# Nanobody design against a Bacillota multidrug transporter

The target was a multidrug transporter from Bacillota, possibly a single domain of it.

Target sequence: MVGLSEKDWKLFRKNLPEWQEAYMGKLVEEYKEILNSDKLSSDKYWALEGRLKADKRNPGVVITDISRSNFYNHLVSLLRYKVITMDDLRDFSDDTKDIIKRLIG

Starting nanobody, numbered sequentially along the chain: QVQLVESGGGLVQPGGRLRLSCAASGFTNDYYLMQWYRQSPGTERELVAAILVALNKTDYGDSVKGRFTISRDNAKTTVYLEMNSLKPEDTATYYCSALHKLEQYWGRGTQVTVSS

Predicted structure:
Amino acid sequence: MVGLSEKDWKLFRKNLPEWQEAYMGKLVEEYKEILNSDKLSSDKYWALEGRLKADKRNPGVVITDISRSNFYNHLVSLLRYKVITMDDLRDFSDDTKDIIKRLIG
Amino acid sequence: QVQLVESGGGLVQPGGRLRLSCAASGFTNDYYLMQWYRQSPGTERELVAAILVALNKTDYGDSVKGRFTISRDNAKTTVYLEMNSLKPEDTATYYCSALHKLEQYWGRGTQVTVSS
Repeated sequence: MVGLSEKDWKLFRKNLPEWQEAYMGKLVEEYKEILNSDKLSSDKYWALEGRLKADKRNPGVVITDISRSNFYNHLVSLLRYKVITMDDLRDFSDDTKDIIKRLIG
Repeated sequence: QVQLVESGGGLVQPGGRLRLSCAASGFTNDYYLMQWYRQSPGTERELVAAILVALNKTDYGDSVKGRFTISRDNAKTTVYLEMNSLKPEDTATYYCSALHKLEQYWGRGTQVTVSS
């Protein structure tokens, strides 16, 4: 991919599972709050089911096509869904950080 | 409202060439990643080529490297895909896509068929 160093690609592959694990930990705490509420058991069941279904669309839960070609697309998506922030990219090359900064506005 | 309009698809013989165009409008600046994807029935969508328009930096998928060239016009509003040495396996619907200000946009696609 344009401007992609092998070092940045390897860093992405290393960090992505850690970012997703942290994000899903946040989701699990939200699911616990659903289950701990004062609502009816059926309300809790269907609220949880709805959240799980919706969260499958989040790149913090799953990315189905991890490739060098889609590198920037995946980073922008992770930023769009607030799975990561620009600080999480601090160890990436200046070229990559500049490109991402321009692509997010 | 962002719009991406592809053109230039068609039927061509193996070894032939085609030029696809993607006209972009509605962007607020020239900082966007323009991409060509392709998809054949029963397959996943594949990234073919990309250009960071402001910087004129390009890249290609392994299957097309050396045969396809992505470029832009001087006004940075149209992106081209020059396809040379076409093979039957290049047959697909080709989609123009843009990544701009946190969003990804798609054209409707143009058909390329490589057949003797």

All structures and binding effects described here were predicted by computation, and none was measured in the laboratory.

## CDR2 at the target's N-terminus and CDR3 at target R80

The first variant carried K57R in CDR2, where the lysine rested against target V2. Predicted binding improved, and this variant became the parent, the design on which further edits were made. The arginine formed a hydrogen bond to the backbone of target V2 and a salt bridge with target D95. Its broad guanidinium group probably let it reach both partners at once.

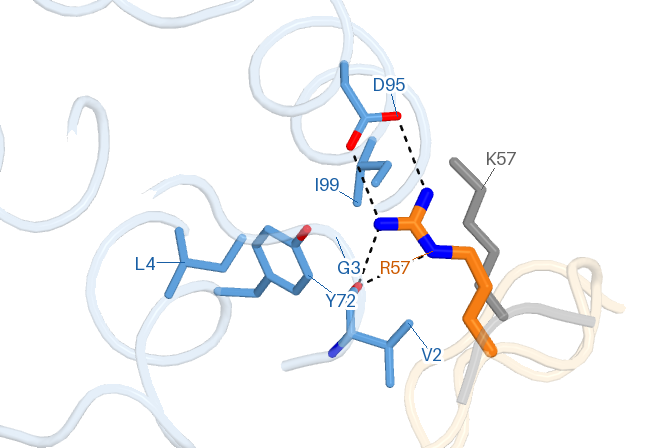
K57R beside target V2, Y72 and D95, with the old side chain in gray, the new one in orange and target residues in blue. In every panel, a dashed line is a polar contact in that particular model; a bond that most other predictions lack is treated as absent in the text.

E103D shortened a CDR3 glutamate that formed a salt bridge with target R80. The variant was inferior by the score and was dropped. Aspartate made the same salt bridge, so the contacts did not explain the loss.

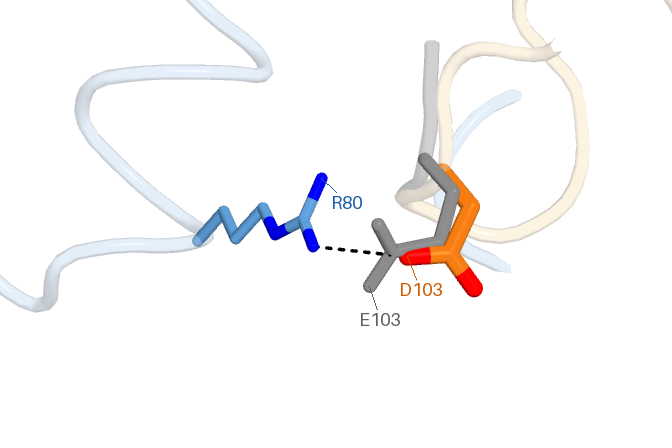
E103D next to target R80.

R57V replaced the arginine that linked the backbone of target V2 with target D95. Predicted binding was sharply reduced, and the parent kept R57. Valine retained only a nonpolar contact with target V2, which suggested that this position benefited from a long, positively charged hydrogen-bond donor.

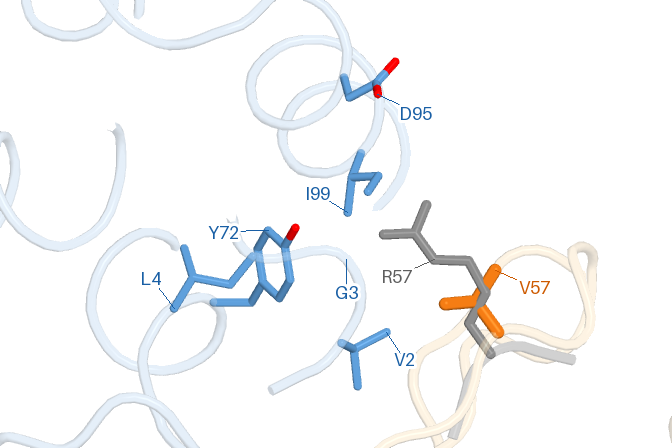
R57V with target V2, Y72 and D95.

## The loops facing the target's helices

Y32W enlarged a CDR1 residue that only grazed target L103. Predicted binding was essentially unchanged, and the edit was not kept. Tryptophan made the same marginal contact, so its larger ring apparently found nothing more to cover.

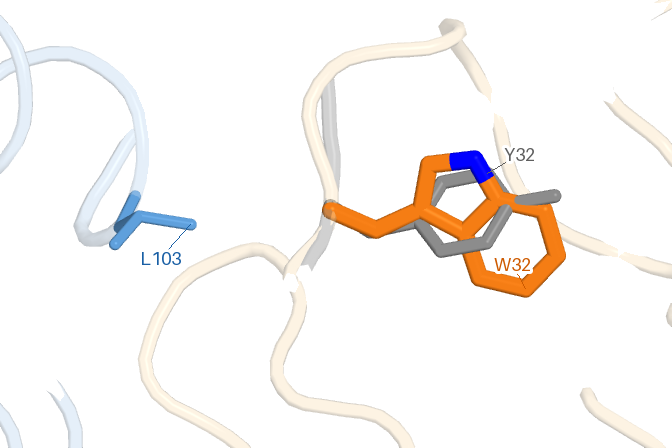
Y32W near target L103.

In CDR3, L99I altered a leucine lying against target N73 and V76. The modelled interface improved, and the edit joined R57 in the parent. Isoleucine kept those partners, while binder L33 came against target N73, binder Y37 hydrogen-bonded to the same asparagine, and binder R57 reached target M1. The salt bridge from binder E103 to target R80 was lost. Branching closer to the backbone may have let the surrounding surfaces settle together more closely.

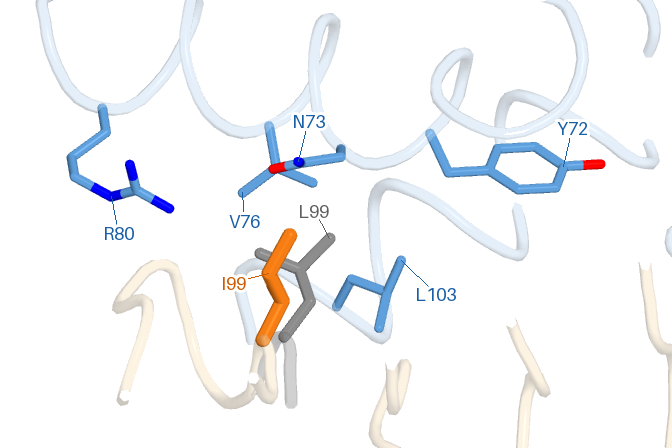
Binder L99I among target Y72, N73, V76 and L103.

L52F put a ring in place of a CDR2 leucine that touched target I99 and L103. It was predicted to destabilize the complex severely and was discarded. Phenylalanine added contacts with target M1 and Y72, but binder Y31 lost target I99 and L103, and binder L33 lost target N73. The rings at binder positions 31 and 52 may have competed for one hydrophobic patch.

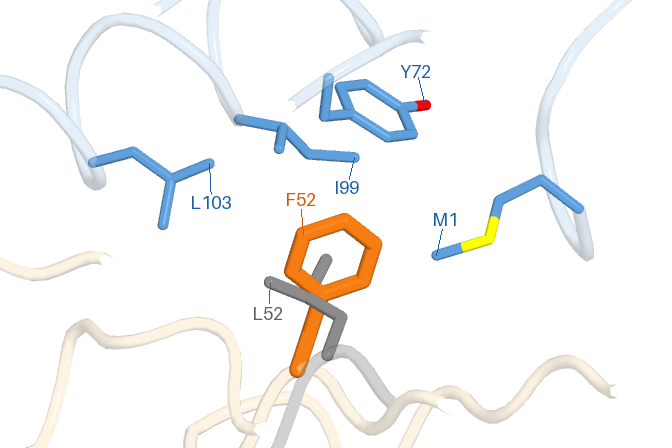
L52F with target M1, Y72, I99 and L103.

Y31P removed the CDR1 tyrosine that lay across target I99, R102 and L103. The variant was far inferior by the score and was rejected. It could not be placed reliably on the target, leaving no contacts to interpret. Proline restricts the backbone and lacks an amide hydrogen, so it may have distorted the loop.

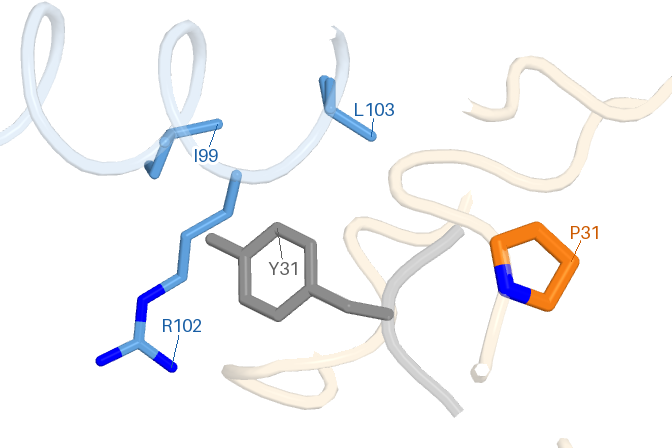
Y31P laid onto the parent's pose, with target I99, R102 and L103.

Y31D+L52W changed two binder residues that shared target I99 and L103, with the tyrosine also touching target R102. The pair was predicted to impair binding greatly, and the parent stood. No dependable binding arrangement emerged. Tryptophan might have been too bulky, but this variant alone could not separate the two edits.

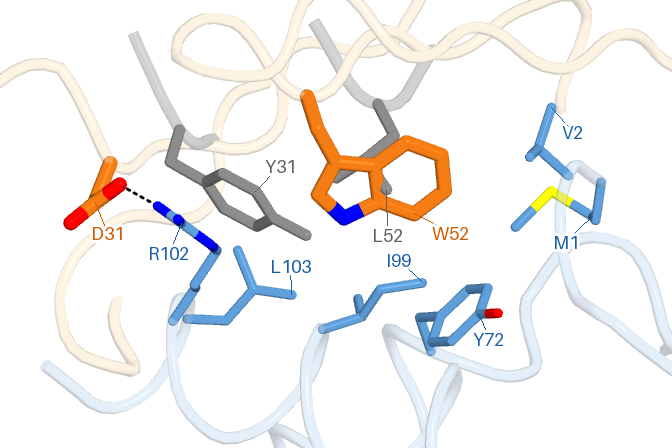
Y31D+L52W with target M1, Y72, I99, R102 and L103.

Y31D was then made alone, again taking the ring away from target I99, R102 and L103. Predicted binding stayed about level, and the parent retained Y31. Aspartate touched only target R102, forming a salt bridge that plausibly offset the lost hydrophobic contact. This pointed to L52W as the damaging edit in the preceding pair, at least alongside binder D31.

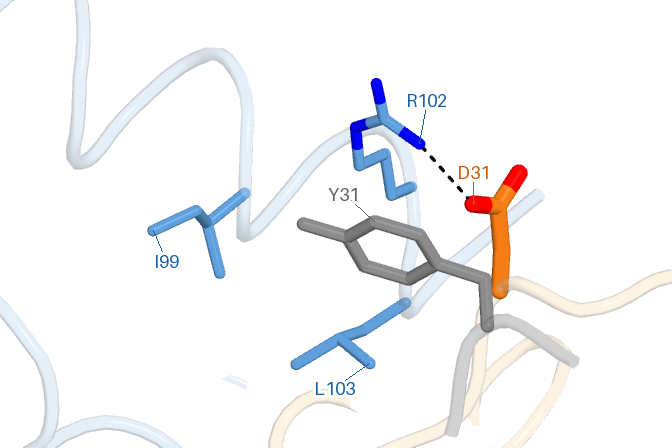
Y31D facing target I99, R102 and L103.

Y31D+L52F again replaced the tyrosine and leucine that together covered target I99, R102 and L103. The variant was about equal to the parent by the score and was not adopted. Binder D31 formed its salt bridge with target R102, while binder F52 spread over target I99, R102 and L103. Phenylalanine had been very costly beside binder Y31, so its tolerance here suggested that the patch had room for a ring from either position, but not from both.

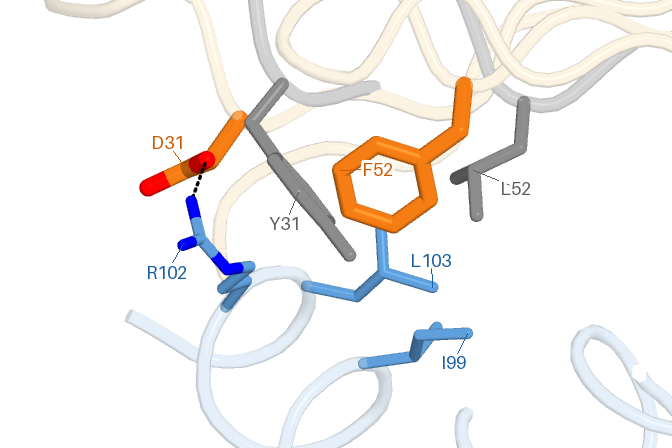
Y31D+L52F against target I99, R102 and L103.

Y32I exchanged the tyrosine at the fringe of target L103 for a branched aliphatic residue. The modelled interface neither improved nor deteriorated appreciably, so the parent remained. Isoleucine also only brushed target L103, consistent with a peripheral position that tolerated quite different shapes.

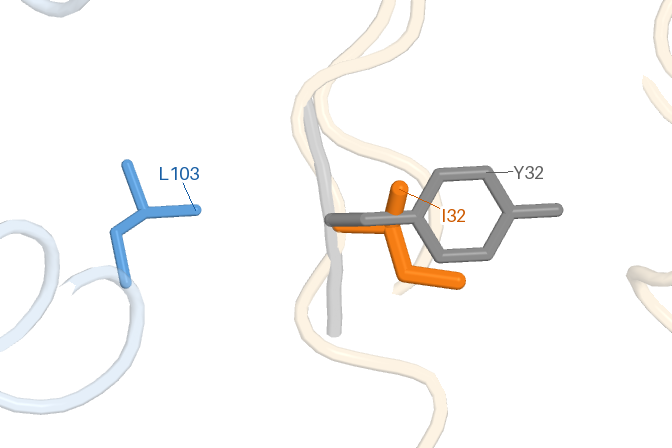
Y32I near target L103.

## Contacts near the two ends of the target chain

K101L changed a CDR3 lysine whose backbone hydrogen-bonded to the backbone of target L103. Predicted binding fell steeply, and the lysine stayed. The backbone bond survived, although binder L33 parted from target N73 and binder R57 from target M1. The same losses had accompanied the neutral Y31D, so the contacts did not account for a drop this large.

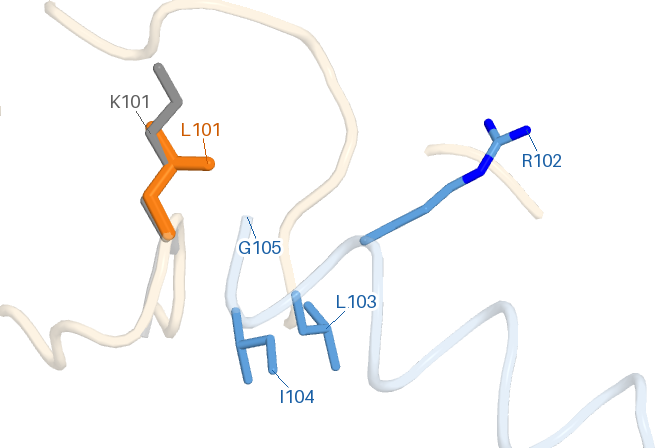
K101L beside target R102, L103, I104 and G105.

Y31G+R57K removed the ring lying on target I99, R102 and L103 and reverted the CDR2 arginine. In this parent, the arginine touched target M1 and G3, hydrogen-bonded to target Y72 and the V2 backbone, and paired with target D95. The combination was predicted to destabilize the complex strongly and was set aside. Its position on the target was uncertain. Lysine had already been inferior to arginine, and glycine may have added a penalty by loosening CDR1 while offering no replacement contact, but their shares could not be separated.

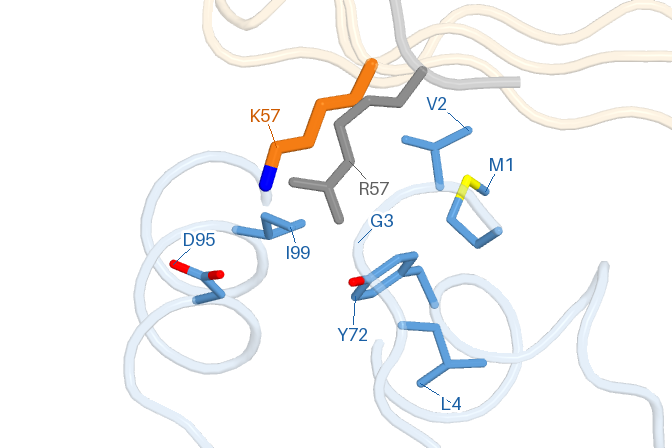
The R57K edit with target M1, V2, G3, Y72 and D95.

Y31F+Y32I altered adjacent CDR1 tyrosines, the first covering target I99, R102 and L103 and the second skimming target L103. Predicted binding improved, and both edits entered the parent. The new residues kept the same partners, while binder R57 lost its contact with target M1 and binder D59 lost a hydrogen bond to target S69. Because Y32I alone had been neutral, the gain probably came from Y31F or from the pairing. The contacts offered no clear reason, though a ring without a hydroxyl may have suited this largely nonpolar patch.

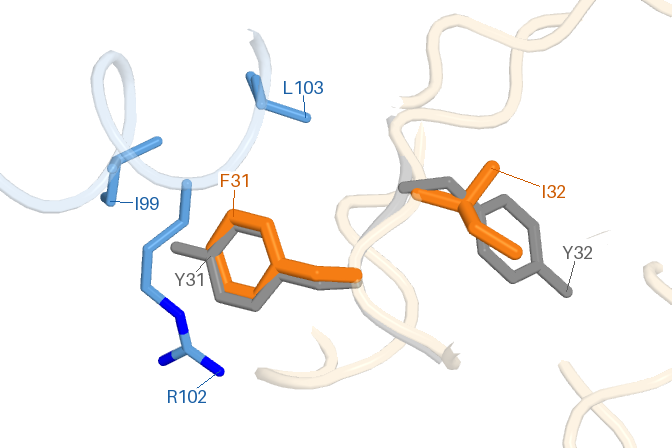
Y31F+Y32I over target I99, R102 and L103.

F31Y+L102E restored the hydroxyl on the ring facing target I99, R102 and L103, and put an acid in CDR3. Binder L102 had nestled against target L79, R80 and I104, with its backbone hydrogen-bonded to target R80 and L103. The modelled interface deteriorated greatly, and neither edit was kept. Tyrosine preserved the ring's contacts. Glutamate kept the backbone bonds and added a hydrogen bond to the backbone of target R80, but lost target L79. The reversion alone would have recreated the earlier Y32I variant, so the further loss likely came from placing a charge in a hydrophobic site.

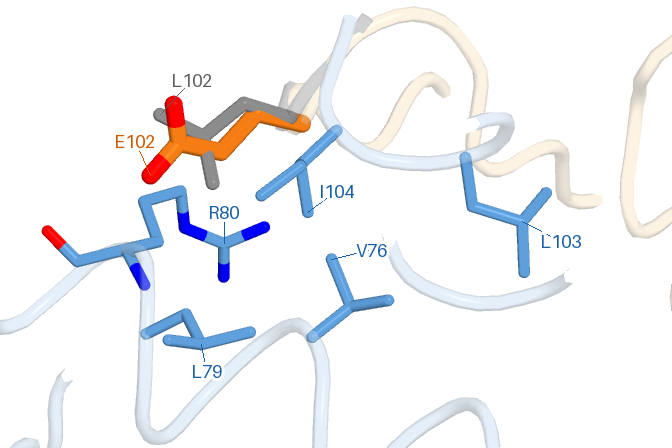
The L102E edit among target L79, R80, L103 and I104.

D59Q lengthened and neutralized a CDR2 aspartate that hydrogen-bonded to the backbone of target M1 and touched target M1 and S69. The edit was predicted to impair binding and was dropped. Glutamine lay against target V2 and S69 without that hydrogen bond, and binder L33 lost target Y72 and N73. New contacts from binder L52 to target Y72 and from binder R57 to the target G3 backbone evidently did not compensate. The short acid probably fitted the start of the target chain better.

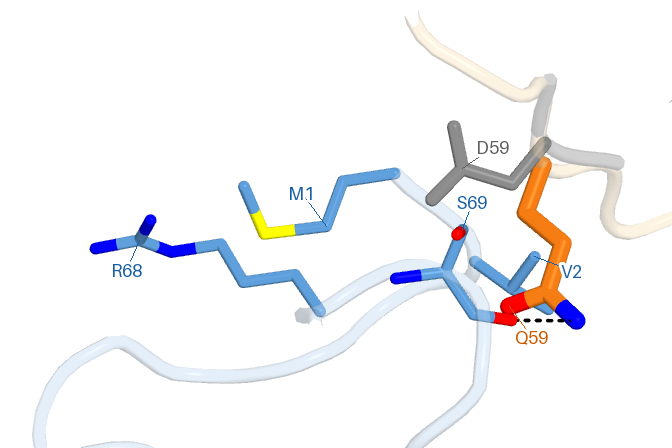
D59Q with target M1, V2, R68 and S69.

## The whole interface

The best design carried Y31F+Y32I+K57R+L99I. It was far superior to the starting nanobody by the score, and its interface was predicted with confidence.

Final sequence: QVQLVESGGGLVQPGGRLRLSCAASGFTNDFILMQWYRQSPGTERELVAAILVALNRTDYGDSVKGRFTISRDNAKTTVYLEMNSLKPEDTATYYCSAIHKLEQYWGRGTQVTVSS

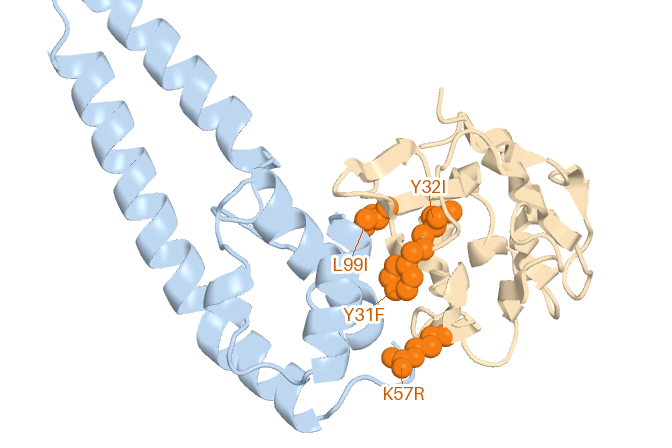
The final complex, with the target in pale blue, the binder in pale orange and the side chains of Y31F+Y32I+K57R+L99I as orange spheres.

Near the target's N-terminus, the predictions favored polar contacts from CDR2: arginine at 57 paired with target D95, aspartate at 59 bonded to target M1, and the backbone of binder T58 bonded to target V2. Along the helices they favored well-fitted hydrophobic side chains, with binder F31 on target I99, R102 and L103, binder L52 and L55 on target I99, binder L33 on target Y72 and N73, and binder I99 on target N73 and V76. In CDR3, K101 and L102 held the backbone of target L103, and the leucine also covered target L79, R80 and I104.

Binder position 32 was permissive, and position 31 could trade its ring for an aspartate paired with target R102. The predictions argued against proline at binder position 31, tryptophan at 52, rings at both 31 and 52, valine or lysine at 57, glutamine at 59, leucine at 101, a shorter acid at 103 and, probably, an acid at 102.